Mutating a helical minibinder against an immunoglobulin C1-set domain

The starting design is a 93-residue helical minibinder that lies across the strands of its target, an immunoglobulin C1-set domain-containing protein from Boreoeutheria. All structures and effects on binding described here are computed predictions, not measurements.

Target sequence: DKNLDADVSPKPTIFLPSIAETKLQKAGTYLCLLEKFFPDIIKIHWQEKKSNTILRSQEGNTMKTNDTYMKFSWLMVPEKSLDKEHRCIVRHENHKNGVDQEIIFPPIKTGMCLRISSVRTLL

Starting binder: GRRRERRIERRARRPRRALARAGSIARIRRLARIVQRLALRYAGNSQVRVLFLFADVVLDSDDEDDIRSAARLMRFMLLEILQTLRARRRANQ

Structure prediction before any mutation:
Amino acid sequence: DKNLDADVSPKPTIFLPSIAETKLQKAGTYLCLLEKFFPDIIKIHWQEKKSNTILRSQEGNTMKTNDTYMKFSWLMVPEKSLDKEHRCIVRHENHKNGVDQEIIFPPIKTGMCLRISSVRTLL
Amino acid sequence: GRRRERRIERRARRPRRALARAGSIARIRRLARIVQRLALRYAGNSQVRVLFLFADVVLDSDDEDDIRSAARLMRFMLLEILQTLRARRRANQ
């Protein structure tokens, strides 16, 4: 393992669907925030764990923050799909060993109290 | 010296800084409530749903750093929504 001075691989934060969104909109939004990466080229896609199908998602523009970059991508699913596990898959040239980063979003059961900050901290 | 109210001000400054930070968080939460109400009217737009999500983090979190980070992300998404709206209005002339 090389002695590296700076880690500029993407740092993920997850956001799980809010209970309010789920109740009011019959849908939930998963969001993956990638921060502090360099250079700015990054690829993000989404899948259900049991499927090789790439889900249609959206993303914001890549933003410069100080000397690094940030970007977020989000996936909206119908309420009935919230009980499935989803993955945000991130490719960046500065991931160690050239392996894509997989960020797991756990399934959400109806009526569960979600604390997005707490889940983000666990990851 | 003059105005040795500085001793009083320094003692007040410590709790005043705490009150100012608490006031800043309270203002951020009030904005997030407004944002959520507005976002419900436009919930068909996915960018607006993301704005709602960030506002929900502000309202549900008790961690000041998370609240401020989510507020910053709300600001980024608002700017992106405005850019989208401006581009649509130009195209619809």

On binder helix 3, V50, L53, F54 and V57 cover a hydrophobic patch that includes target F15, L31, F72 and W74, while binder R49 forms a salt bridge with target E21. Helix 4 adds the nonpolar side chains L73, F76 and M77, and its E80 hydrogen-bonds to target N61. Each trial mutates the parent, meaning the best binder so far, and is compared with it.

Trial 1. Would the A43L+S46Q+E80Q variant bind the target more weakly than the parent, or more strongly? Result: Much more weakly, by prediction. In the parent, A43 grazes target Q25, S46 hydrogen-bonds to target Q58, and E80 to target N61. The variant cannot be placed reliably on the target, so there are no new contacts to show which mutation is responsible. The parent stays.

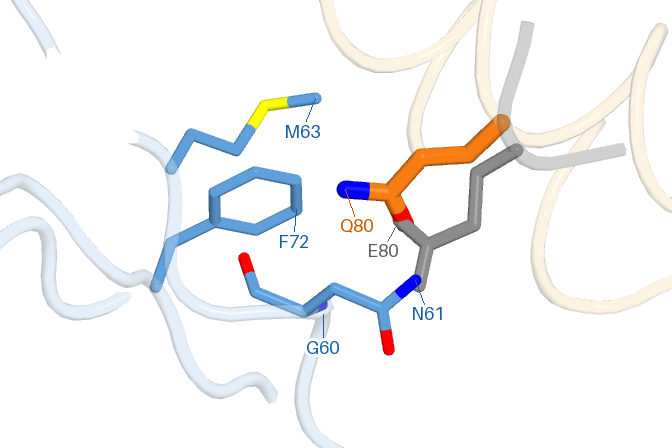
E80Q is shown near target G60, N61, M63 and F72, with the old side chain gray, the new one orange and target residues blue. Dashes in these pictures mark polar contacts in a single prediction; the text follows the consensus of the predictions, so the two can differ.

Trial 2. Which word describes the predicted binding consequence of V50F+D66T+F76E? Result: Decline, and a large one. The binder adopts a different pose. Its residue 50 leaves target L31 and W74 for F15, L33 and L122, and residue 66 trades a salt bridge with target R120 for contact with Q58. Binder F76 rested against target M63 and M70, whereas E76 only brushes target E21. Either added bulk or a charge on a nonpolar surface could upset the original fit. The variant is dropped.

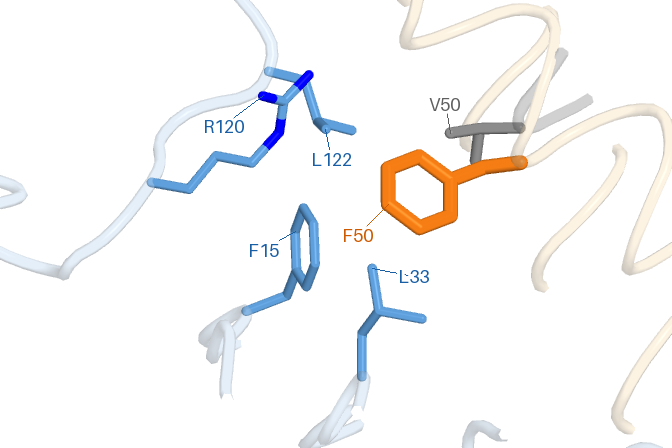
V50F is shown near target F15, L33, R120 and L122, with the old binder laid onto the new pose.

Trial 3. Should we expect S69Y to leave binding intact, or change it? Result: Change it for the better, the prediction says. Binder S69, on helix 4, has no lasting contact with the target. Tyrosine reaches target L33 and E35 and hydrogen-bonds to the latter, so the gain plausibly comes from extending the edge of the interface. S69Y is carried forward.

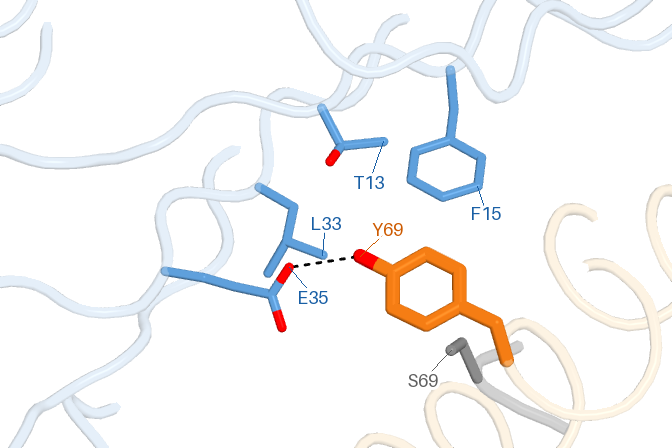
S69Y is shown with target T13, F15, L33 and E35.

Trial 4. Suppose Q47L+V50L+Q83L were introduced. What would happen to binding? Result: It is predicted to weaken greatly. Binder L47 still meets target W74, and L50 still meets target L31 and W74, but L83 cannot make the hydrogen bond that Q83 offered target N61. Target W74 also loses its hydrogen bond with binder S46 and its contact with binder M77. These losses may together outweigh new contacts with target L24 and S18, though no single mutation can be blamed. The parent stays.

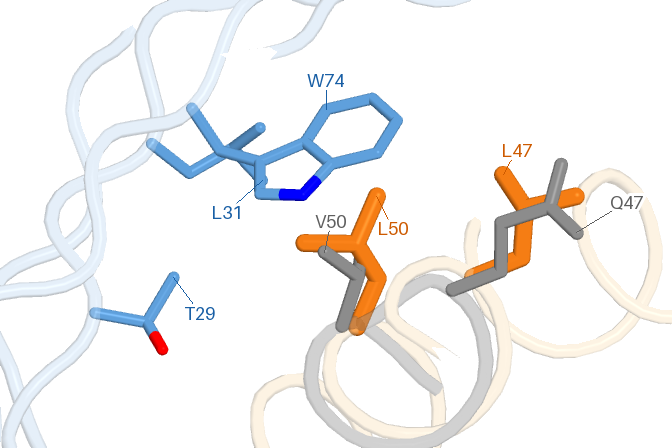
V50L and Q47L are shown with target T29, L31 and W74.

Trial 5. Would V50F alone bind more weakly than the parent, or more strongly? Result: Much more weakly, as modelled. Phenylalanine touches target L31 and W74 just as valine does, but binder S46 and M77 both lose their contacts with that tryptophan. The rigid ring is probably too bulky for this site and disturbs the packing around it. V50 is retained.

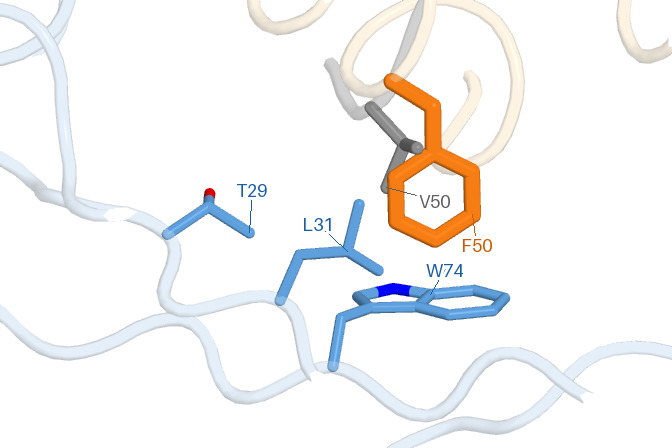
V50F is shown with target T29, L31 and W74.

Trial 6. What is the predicted binding consequence of E80Q? Result: None, or close to it. Like glutamate, glutamine lies against target G60 and N61 and hydrogen-bonds to the N61 backbone. This contact appears not to need a negative charge. With no clear gain, the parent keeps E80.

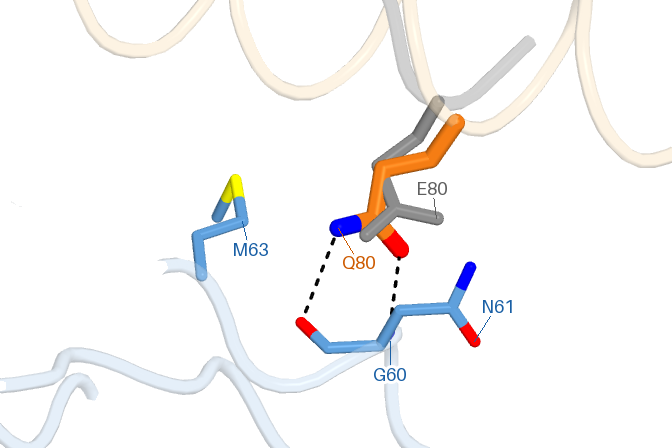
E80Q is shown with target G60, N61 and M63.

Trial 7. Should F54L+F76I+E80Q leave binding intact, or change it? Result: Change it, with a predicted improvement. Binder L54 keeps target F15 and L31 but lets go of F72, I76 keeps target M63, M70 and F72, and Q80 preserves the bond to target N61. Binder L53 gains contact with target S18 and L31, and binder S46 with target W74. Since E80Q alone changes little, one or both of the smaller aliphatic side chains may let the helices settle more snugly. All three mutations are carried forward.

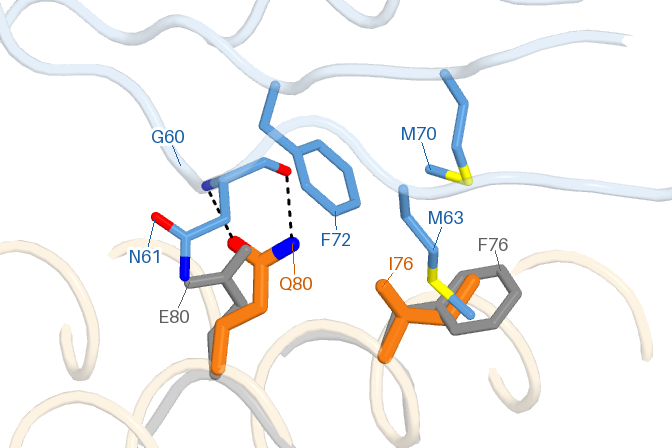
F76I and E80Q are shown with target G60, N61, M63, M70 and F72.

Trial 8. Suppose the binder carried S46D+L53F+Y69E. How would its binding respond? Result: It is expected to weaken sharply. Binder D46 keeps the hydrogen bond to target Q58 but loses W74, F53 reaches target E21 and T29, and E69 puts a negative charge beside target E35. The pose shifts, and binder R49 loses both its salt bridge to target E21 and its hydrogen bond to Q25. Crowding by the new ring is one possible cause, but the mutations are not separated here. None is kept.

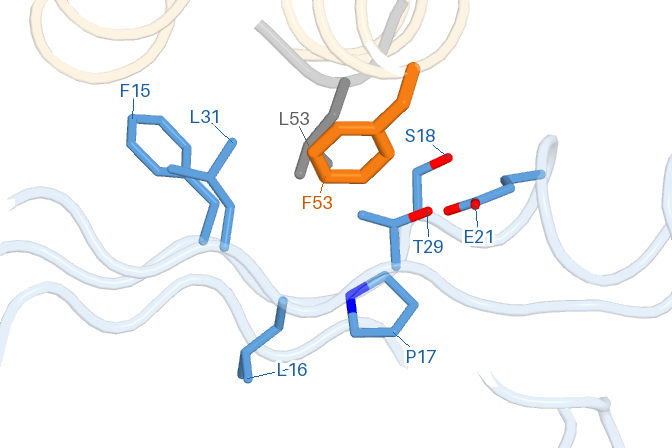
L53F is shown with target F15, P17, S18, E21, T29 and L31.

Trial 9. Would P15L+V48F+R88E bind more weakly than the parent, or more strongly? Result: More strongly, by prediction. These binder positions, on helices 1, 3 and 4, make no persistent target contact before or after mutation. Binder S46 gains contact with target M76, but the contacts do not really explain the improvement, which may be indirect. All three mutations join the parent.

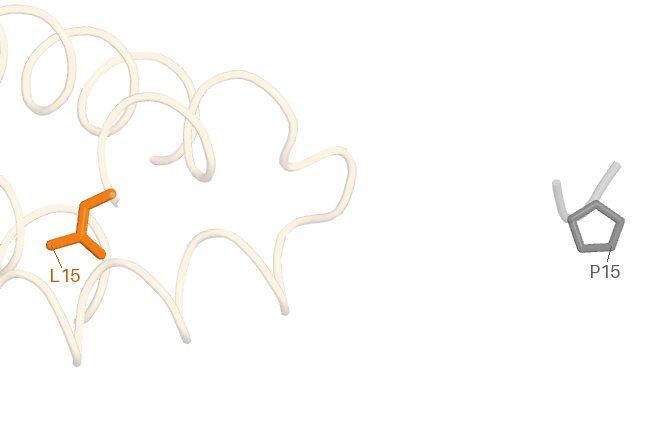
P15L is shown with the old binder laid onto the new pose and no target residue close enough to draw.

Trial 10. Which word sums up the computed effect of L54D+R72Q+Q80E on binding? Result: Decline, and a steep one. No dependable pose emerges. In the parent, R72 only skims target E35, and glutamate has already proved acceptable at binder position 80. Suspicion therefore falls on L54D, which would put a charge against hydrophobic target F15 and L31, where nothing repays the cost of shedding its water. The parent stays.

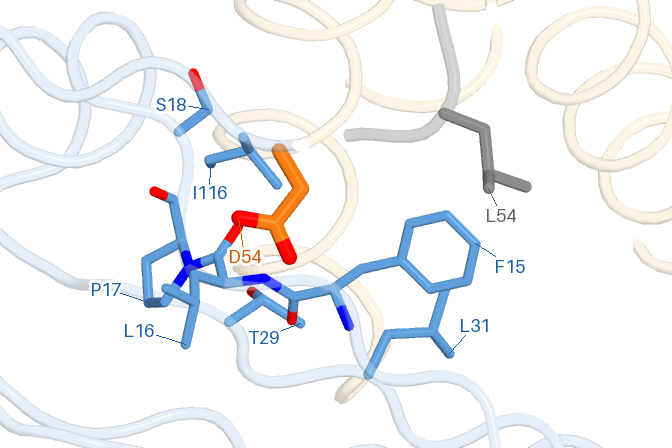
L54D is shown near target F15, P17, T29 and L31, with the variant laid onto the earlier design's pose.

Trial 11. Should we expect L53F alone to preserve binding, or change it? Result: Change it, much for the worse in the prediction. Phenylalanine keeps leucine's contacts with target F15, P17, S18 and L31 and even adds L16. However, the salt bridge from binder R49 to target E21 disappears, as in trial 8. The ring seems to gain its extra contact at the expense of a neighbouring interaction. L53 is retained.

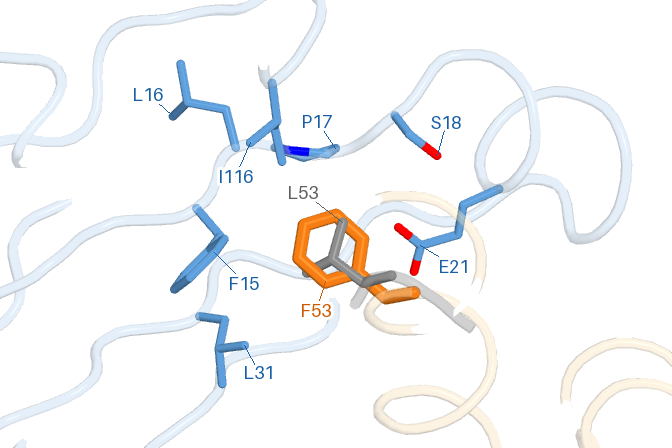
L53F is shown with target F15, L16, P17, S18, E21 and L31.

Trial 12. Suppose Q36R+L40R+Y69E were introduced. What would happen to binding? Result: Little change is predicted. Binder residue 36 stays off the target, and R40 touches target L24 as leucine does. Binder E69 gives up tyrosine's hydrogen bond to target E35 and sets a like charge beside it. That looks unfavorable, so either this edge is forgiving or the added arginines compensate. The parent stays.

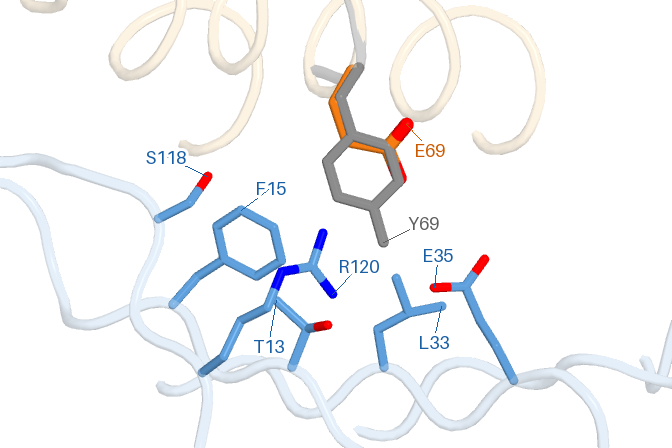
Y69E is shown with target T13, F15, L33, E35 and R120.

Trial 13. Would L53I+Y69N+I76S bind more weakly than the parent, or more strongly? Result: More weakly, as computed. Binder I53 abandons target F15, P17, S18 and L31 for E21 and T29. N69 no longer holds target E35, and the small, polar S76 keeps target M63 and F72 but loses M70. Poorer coverage of the hydrophobic surface is a likely explanation, although each mutation's share is unknown. The variant is dropped.

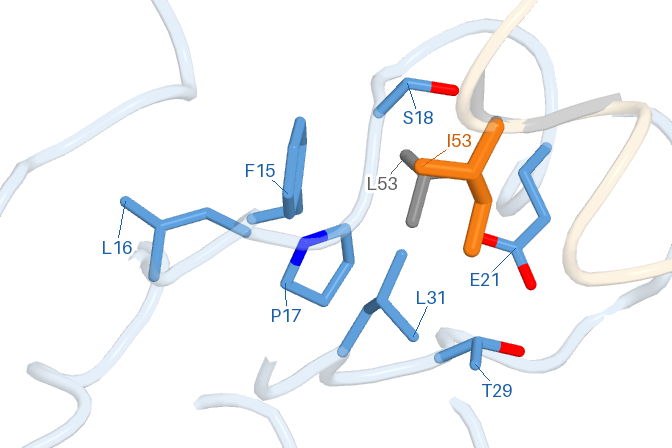
L53I is shown with target F15, P17, S18, E21, T29 and L31.

Trial 14. What does D56P+D60R+Y69E do to predicted binding? Result: Decline, by a wide margin. The hydrogen bond from binder D56 to target S18 is lost, as is the backbone hydrogen bond between binder D60 and target R115. Binder E69 again faces target E35, and binder L40, S46 and L53 each lose some packing. Because Y69E is tolerated in trial 12, the helix 3 mutations are likelier causes, especially proline, which tends to distort helices. None is kept.

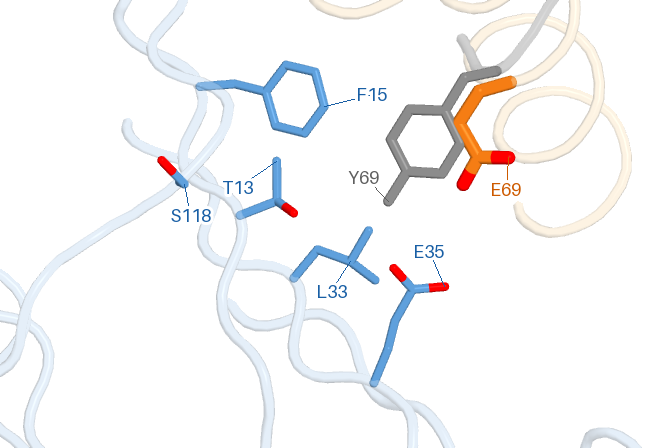
Y69E is shown with target T13, F15, L33, E35 and S118.

Trial 15. Should L40E+V50L+R72Q leave binding intact, or change it? Result: Leave it roughly intact, according to the prediction. Binder E40 still meets target L24, Q72 gives up only a faint contact with target E35, and L50 adds target F72 to L31 and W74. Binder S46 rearranges its contacts with target W74, and binder R49 loses its hydrogen bond to target Q25. Leucine can apparently fit at position 50, which suggests that V50L alone does not account for trial 4, though the parents differ. The parent stays.

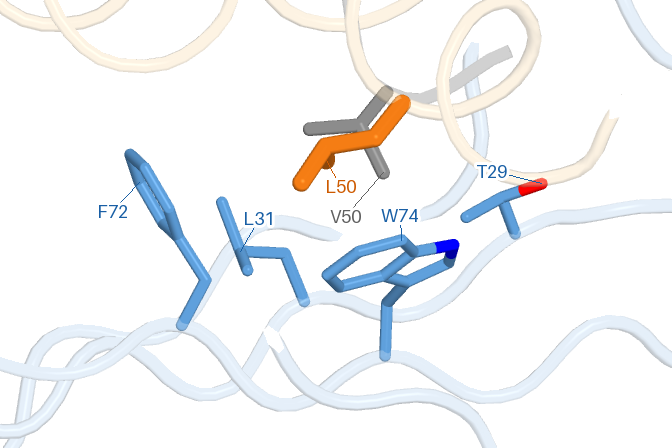
V50L is shown with target T29, L31, F72 and W74.

Trial 16. Suppose the binder carried L53I+Y69R+L73E. How would its binding respond? Result: It is predicted to weaken. Binder I53 again moves to target E21 and T29, and R69 forms no stable contact with target E35 despite their opposite charges. Binder E73 keeps target L33 and F72, but loses F15 and brings a like charge near E35. With both binder positions 53 and 73 withdrawn from target F15, uncovering that ring may be part of the cost. The variant is dropped.

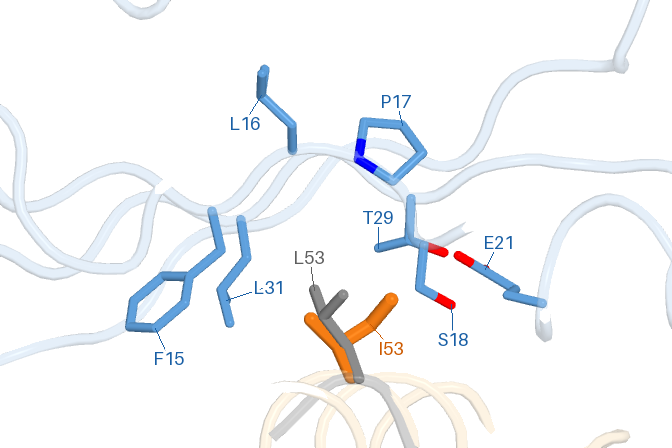
L53I is shown among target F15, L16, P17, S18, E21, T29 and L31.

Trial 17. Would L40S bind more weakly than the parent, or more strongly? Result: Probably neither, as the predictions are roughly equal. Serine only grazes target L24, where leucine rests against it, and binder R49 loses its hydrogen bond to target Q25. Neither contact seems to matter much, in keeping with the tolerance for arginine and glutamate at position 40. The parent stays.

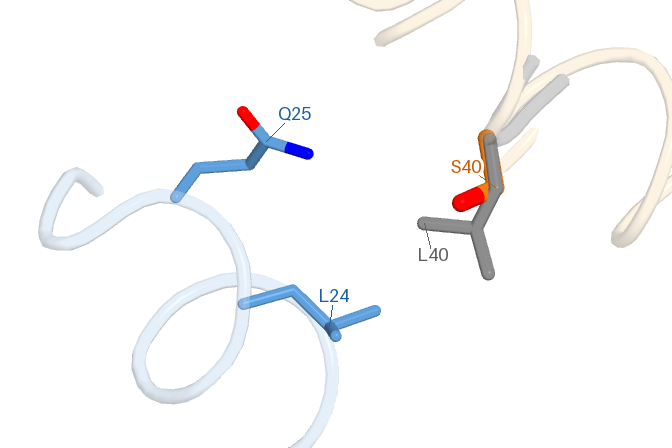
L40S is shown with target L24 and Q25.

The best design overall is the one made in trial 9, which carries P15L+V48F+F54L+S69Y+F76I+E80Q+R88E. It is predicted to bind far better than the starting design, and its interface is modelled with confidence.

Final binder: GRRRERRIERRARRLRRALARAGSIARIRRLARIVQRLALRYAGNSQFRVLFLLADVVLDSDDEDDIRYAARLMRIMLLQILQTLRAERRANQ

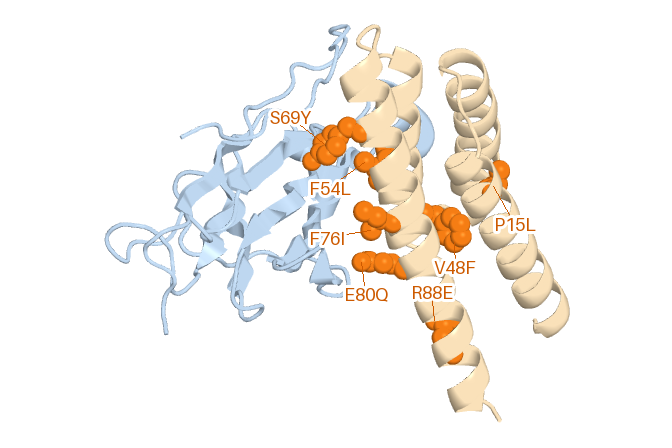
The final complex is shown with the target pale blue, the binder pale orange and the side chains that differ from the start as orange spheres.

Against this target, the predictions favor closely fitted, medium-sized hydrophobic side chains over the patch formed by target F15, L31, L33, M63, M70, F72 and W74. Binder position 50 suits valine and can accept leucine, while position 53 does best with leucine. Binder L54 and I76, favored when introduced together, complete this core with V57, L73 and M77.

Around the core, the favored designs keep polar partners: binder R49 for target E21, binder S46 for target Q58 and W74, binder D56 for target S18, and binder Q83 and either Q80 or E80 for target N61. Tyrosine improves on serine at binder position 69 but appears replaceable, and position 40 accepts varied side chains. The predictions most clearly disfavor phenylalanine at binder positions 50 and 53. On the less direct evidence of combined mutations, they also argue against isoleucine at 53, acidic residues at 54, 73 or 76, and proline at 56.